# Substitutions in an antibody Fv against an HTH cro/C1-type protein

The target was an HTH cro/C1-type domain-containing protein from Pseudomonadota, possibly represented here by a single domain.

Target sequence: MAKPSTRTYSRYSRDAARLLGLMIRTARIERKLTVEELAERAGVSRGLVYRAEEGDMGCAIGAVFELANIVGVPLFTPDQALMTLHTANAEKTLSLMPRSVYHSKKVINDDF

Starting Fv: VH: EVQLQESGPSLVKPSQTLSLTCSVTGDISKIDEISWIRKFPGNKLEYMGYIDTKDKAYYHPSLKSRISITRDTSKNQYYLQLNSVTTEDTATYYCASNNTDVWGAGTTVTVSS VL: DIVLTQSPATLSVTPGDSVSLSCRASQSVDDDLHWYQQKSHESPRLLIKYAYQLVSGIPSRFSGSGSGTDFTLSINSVETEDFGMYFCQQDNSRIYTFGGGTKLEIK

The site was largely helical and highly charged. Around target Y50 lay basic R25, R28, R46 and R51, acidic E36, E37, E40, E53 and E54, and loop residues including T34, S45 and D56.

HC and LC mark the binder's heavy and light chains, each numbered sequentially. All structures were computer models, and their effects on binding were predicted rather than measured. Each design was built on and compared with the reference, the best design up to that point.

## Design 1: HC Y50T + HC K54Y + LC Y50R

This combination produced far weaker predicted binding, with no reliable pose. In the reference, HC Y50 (CDR-H2) hydrogen-bonded to target E36 and R46, HC K54 formed a salt bridge with target E37, and LC Y50 (CDR-L2) lay against target R51. Lost reach, lost charge and an arginine facing an arginine could each have contributed.

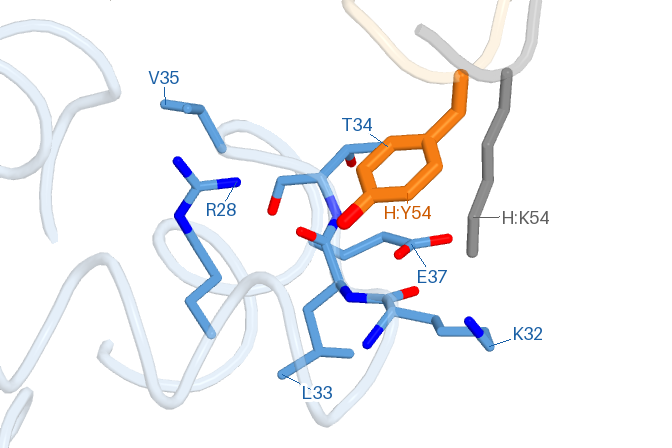
HC K54Y, laid onto the reference pose near target K32, T34 and E37, with the old side chain gray, the new one orange and target residues blue. Each close-up shows one of several predicted models, with close polar atoms joined by dashes; some don't hold up in repeat predictions, and the text doesn't count them.

## Design 2: HC D32I + LC Y50N + LC D91N

With these substitutions in place, the target was predicted to be engaged far worse than by the reference. The binder could not be placed with confidence. Gone were the acid at HC D32 (CDR-H1) that paired with target R25 and R28, and both the LC Y50 ring and the LC D91 acid that met target R51.

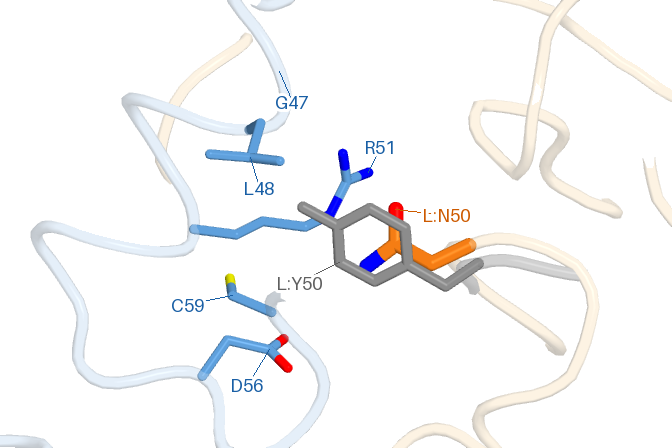
LC Y50N, laid onto the reference pose near target G47, R51 and D56.

## Design 3: LC D32E + LC Y50W

This pair was expected to improve binding, and it became the reference. LC E32 (CDR-L1) kept the hydrogen bond to target S45. Where tyrosine had rested only on target R51, LC W50 also covered target L48, G58 and C59 and hydrogen-bonded to D56. The broader ring plausibly helped, although neither substitution was tested alone.

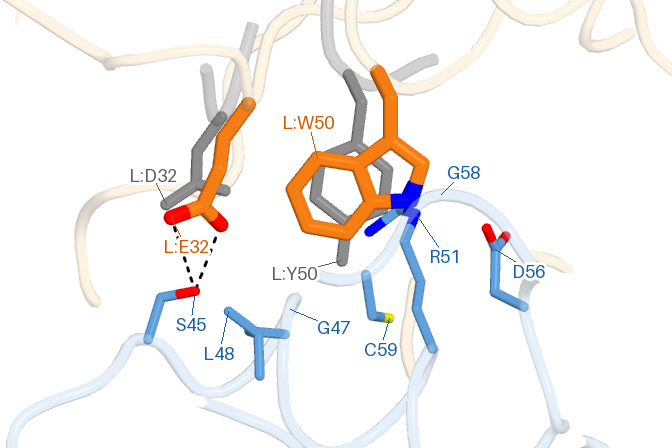
LC Y50W and LC D32E with target S45, L48, R51, D56, G58 and C59.

## Design 4: LC W50Y + LC Y52N + LC D91A

This variant was predicted to leave the binder about as able to bind the target, so the reference stayed. The restored LC Y50 met target R51 and the G47 backbone, LC N52 gave up packing against target K3, and LC A91 (CDR-L3) lost the R51 salt bridge. Neither tryptophan nor that bridge appeared essential in this combination.

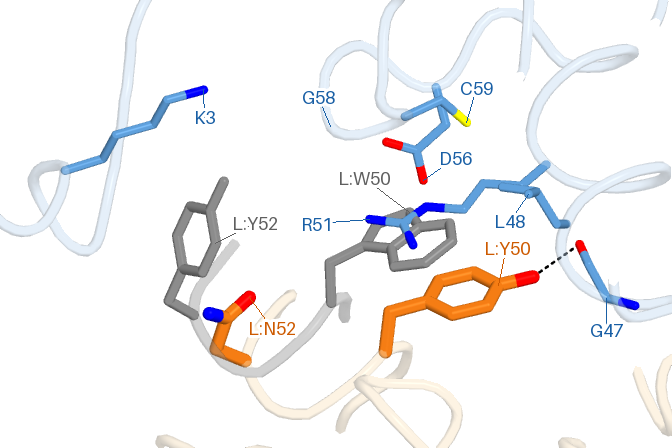
LC W50Y and LC Y52N near target K3, G47, R51 and D56.

## Design 5: HC E33I + HC D52T + LC K49R

All told, this variant bound far more weakly in the prediction, and its pose was uncertain. HC E33 (CDR-H1) had formed a salt bridge with target R46 and a hydrogen bond with target Y50, neither possible for an isoleucine side chain. HC D52 had only grazed target T34, and framework LC K49 had paired with target D56.

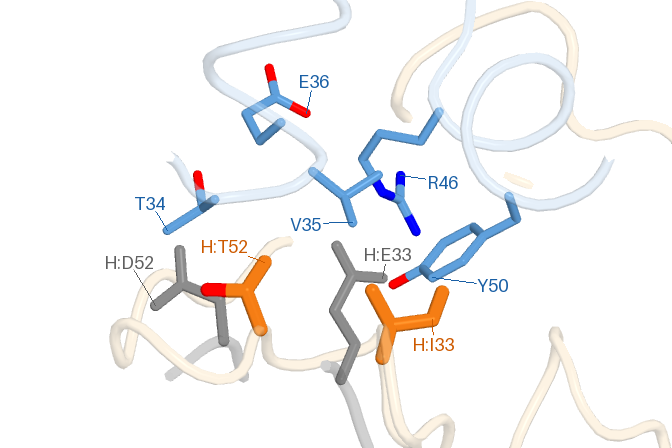
HC E33I and HC D52T, laid onto the reference pose near target T34, R46 and Y50.

## Design 6: HC I31V + HC Y50S + HC D101N

These substitutions rendered the binder less potent in the model. HC S50 no longer reached target E36 or R46, and HC D32 and HC E33 lost contact with target Y50. HC V31 brushed target R25 as isoleucine had. HC N101 removed an acid near target E54, but any relief was apparently outweighed.

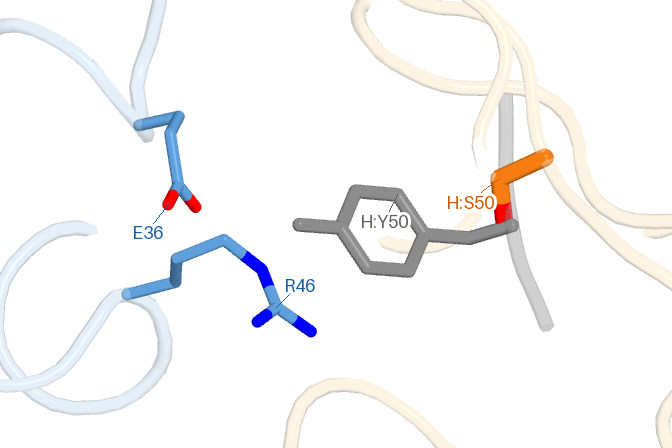
HC Y50S with target E36 and R46.

## Design 7: HC D32I + HC E33K + LC Y52K

The predicted result was much weaker binding, without a trustworthy pose. The CDR-H1 acids that had paired with target R25, R28 and R46 gave way to a hydrocarbon and a positive charge, probably a poor match for arginines. LC K52 also replaced a ring that had rested on target K3.

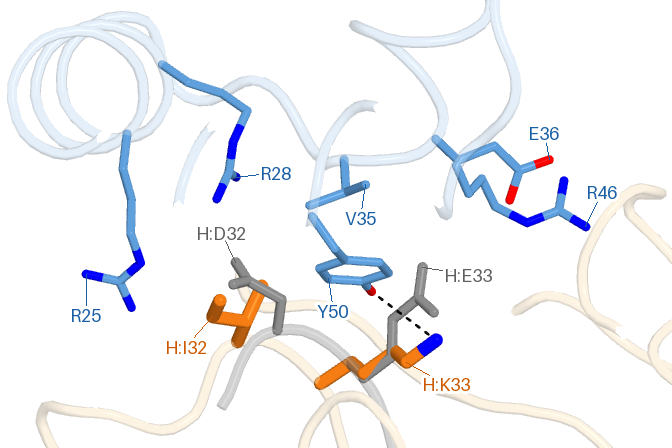
HC D32I and HC E33K with target R25, R28, R46 and Y50.

## Design 8: HC K30R + HC Y50I + LC Y52F

With this set, modelled engagement fell far below the reference. HC I50 lost tyrosine's hold on target E36 and R46. HC R30 brought positive charge close to target R18, where lysine had merely skimmed target R25. LC F52 packed against target P4 instead of K3.

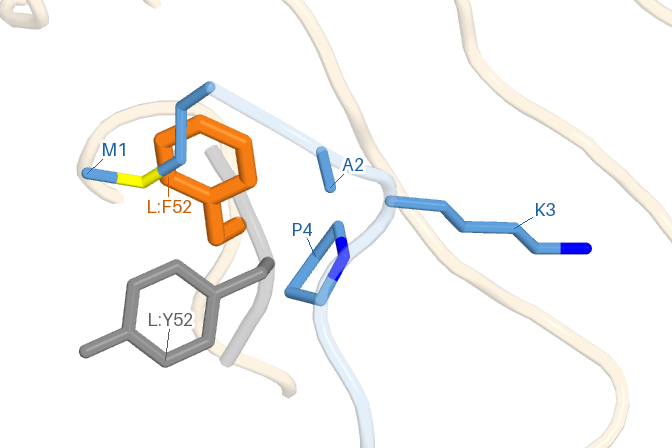
LC Y52F beside target residues M1 to P4.

## Design 9: HC D52E + HC K54R + HC N99R

These substitutions were expected to weaken binding greatly, and no dependable pose emerged. HC K54 had fitted against target K32, T34 and E37, with HC D52 beside T34, while HC N99 (CDR-H3) lay on target Y50. Each side chain grew, so crowding was possible, but the contacts could not establish a cause.

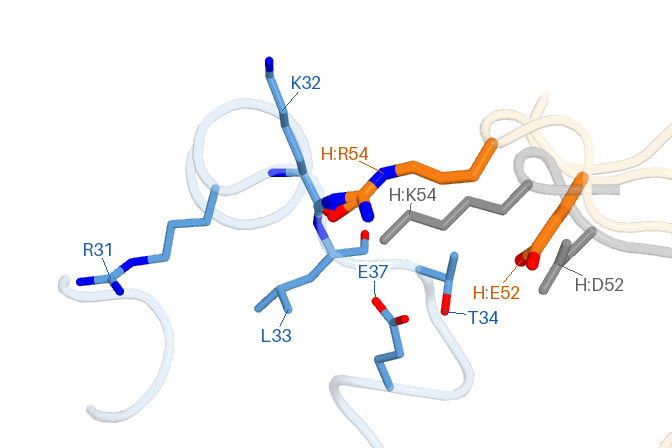
HC K54R and HC D52E near target K32, T34 and E37.

## Design 10: HC Y50G + HC N99Y

This variant was predicted to leave the binder less able to bind. HC Y99 kept asparagine's contact with target Y50 and extended to target E54. Glycine at HC 50, however, offered nothing to target E36 or R46, which probably cost more than the added packing returned.

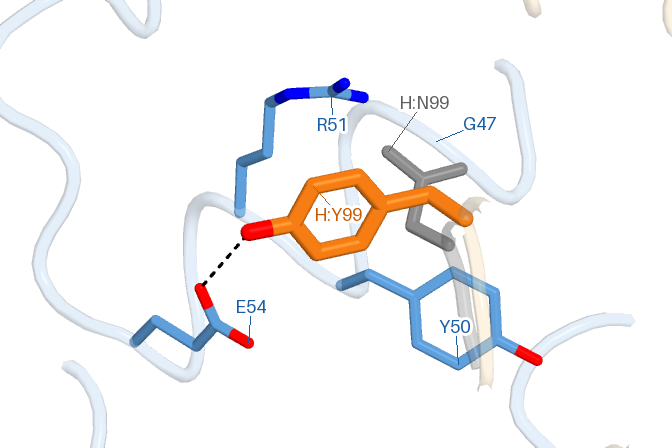
HC N99Y with target G47, Y50, R51 and E54.

## Design 11: HC E33D + LC Y96K

Overall, computed binding was essentially unchanged, and the reference stayed. HC D33 preserved the salt bridge to target R46 and hydrogen bonding to target Y50, suggesting that a shorter acid sufficed. LC K96 (CDR-L3) traded tyrosine's packing and hydrogen bond with R46 for a nearby like charge. The contacts did not explain why that was tolerated.

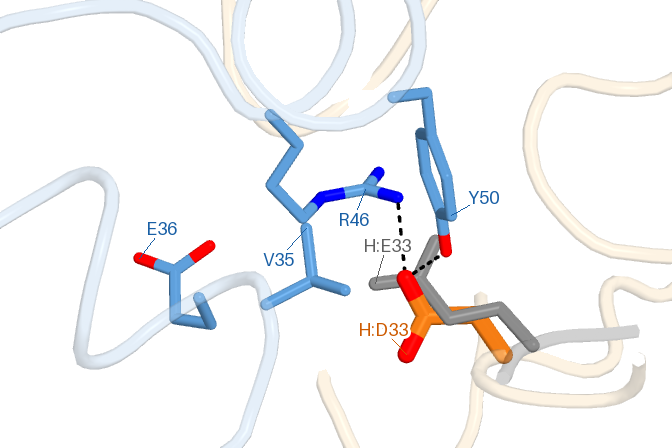
HC E33D with target V35, E36, R46 and Y50.

## Design 12: HC Y58N + HC N99H + LC Y96W

These substitutions made the binder more potent in the prediction and were carried forward. HC N58 (CDR-H2) hydrogen-bonded to target E36, which tyrosine had hardly reached, and HC K56 gained a salt bridge there. HC H99 stayed on target Y50 and added a hydrogen bond to target E54. LC W96 still packed against target R46, without tyrosine's hydrogen bond. The new polar contacts may together have explained the gain.

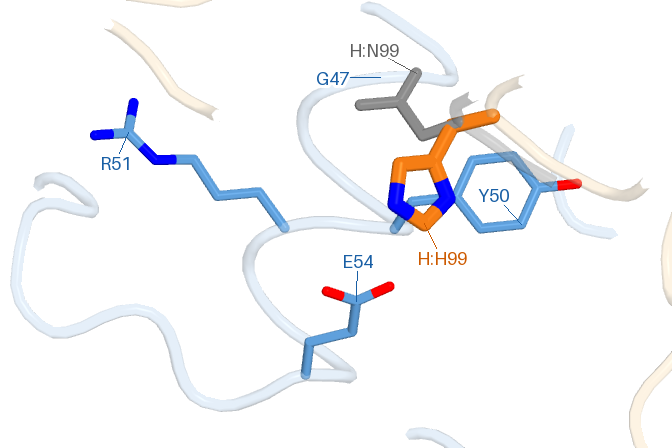
HC N99H with target G47, Y50, R51 and E54.

## Design 13: HC D52P + HC K56N + LC R94K

This set produced far weaker modelled binding. HC N56 lost the salt bridge to target E36, whereas LC K94 kept arginine's bridges to target E36 and E40. HC P52 still touched target T34, though proline may have strained CDR-H2. The HC substitutions seemed the likelier causes.

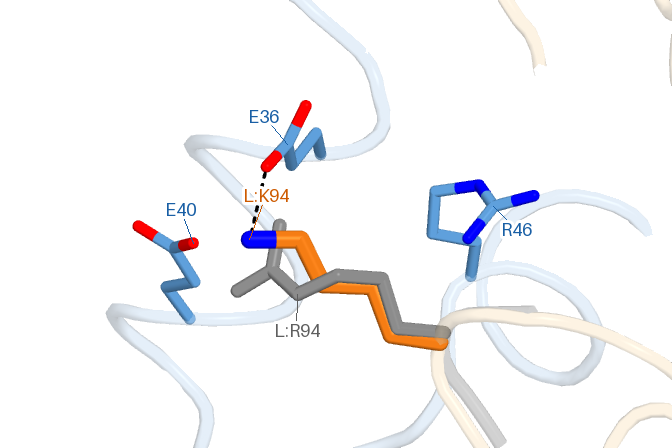
LC R94K with target E36, E40 and R46.

## Design 14: HC Y50D + HC N98Y + LC D31W

With these in place, predicted engagement was far poorer than the reference's. HC D50 gained a salt bridge to target R46 but lost the ring's packing there and the hydrogen bond to target E36. LC W31 exchanged a salt bridge with target R51 for packing on target M1 and P4. HC Y98 lay on target Y50, as asparagine had.

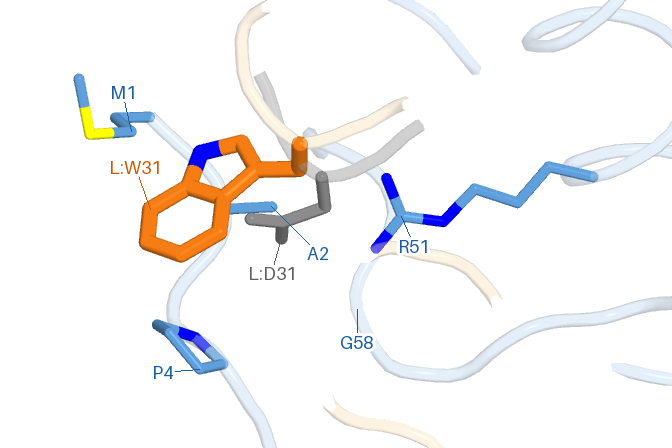
LC D31W with target M1, P4 and R51.

## Design 15: LC K49N + LC D91L + LC N92I

This combination was expected to improve binding and became the reference. LC N49 gave up lysine's salt bridge, by then with target E54. LC L91 only grazed target S45 and G47, and LC I92 remained marginal at S45, while LC W96 gained packing on target Y50. These contacts did not clearly explain the improvement.

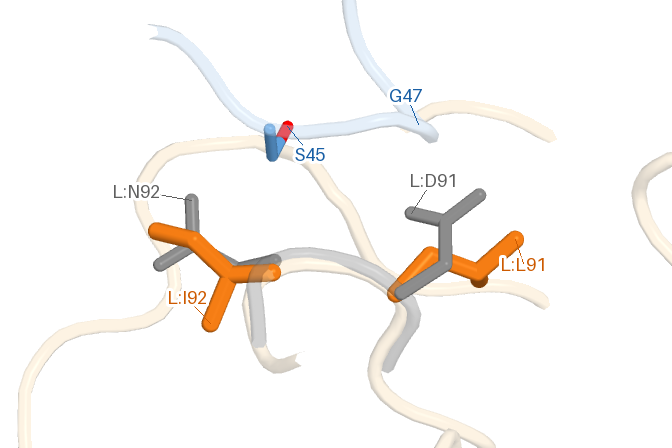
LC D91L and LC N92I with target S45 and G47.

## The resulting Fv

Design 15 was the best overall, with a confidently modelled interface and far better predicted binding than the start. It carried HC Y58N + HC N99H and LC D32E + LC K49N + LC Y50W + LC D91L + LC N92I + LC Y96W.

Final Fv: VH: EVQLQESGPSLVKPSQTLSLTCSVTGDISKIDEISWIRKFPGNKLEYMGYIDTKDKANYHPSLKSRISITRDTSKNQYYLQLNSVTTEDTATYYCASNHTDVWGAGTTVTVSS VL: DIVLTQSPATLSVTPGDSVSLSCRASQSVDDELHWYQQKSHESPRLLINWAYQLVSGIPSRFSGSGSGTDFTLSINSVETEDFGMYFCQQLISRIWTFGGGTKLEIK

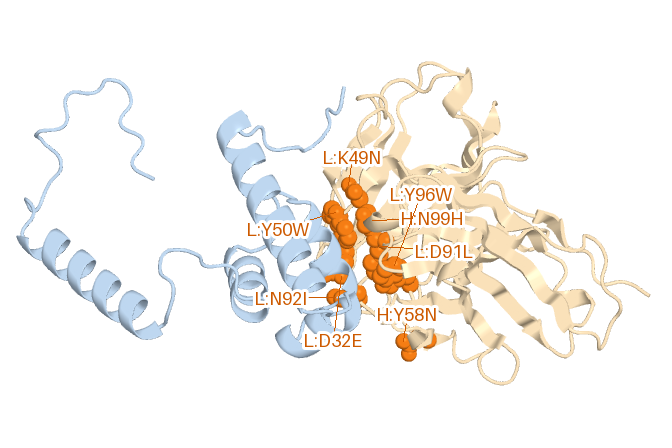
The final complex, with the target pale blue, the binder pale orange and side chains that differ from the start as orange spheres.

## What the predictions favored

Substitutions always came in groups, so these preferences were inferred.

The predictions favored complementary charges: acids at HC 32 for target R25 and R28, at HC 33 for R46 and at LC 31 for R51, with lysines at HC 54 and HC 56 and a base at LC 94 for target E36, E37 and E40.

They also favored rings against the target's arginines: tyrosine at HC 50 for R46 and E36, tryptophan or tyrosine at LC 50 for R51, and tryptophan at LC 96 for R46 and Y50, although lysine was tolerated there. HC N58 and HC H99 supplied hydrogen bonds to target E36 and E54. LC 49 and LC 91 did not need a charge.

The changes to avoid were replacing HC Y50, removing the CDR-H1 acids, altering HC D52 or HC K54, and putting a non-aromatic residue at LC 50. Every design containing one of these had weaker predicted binding.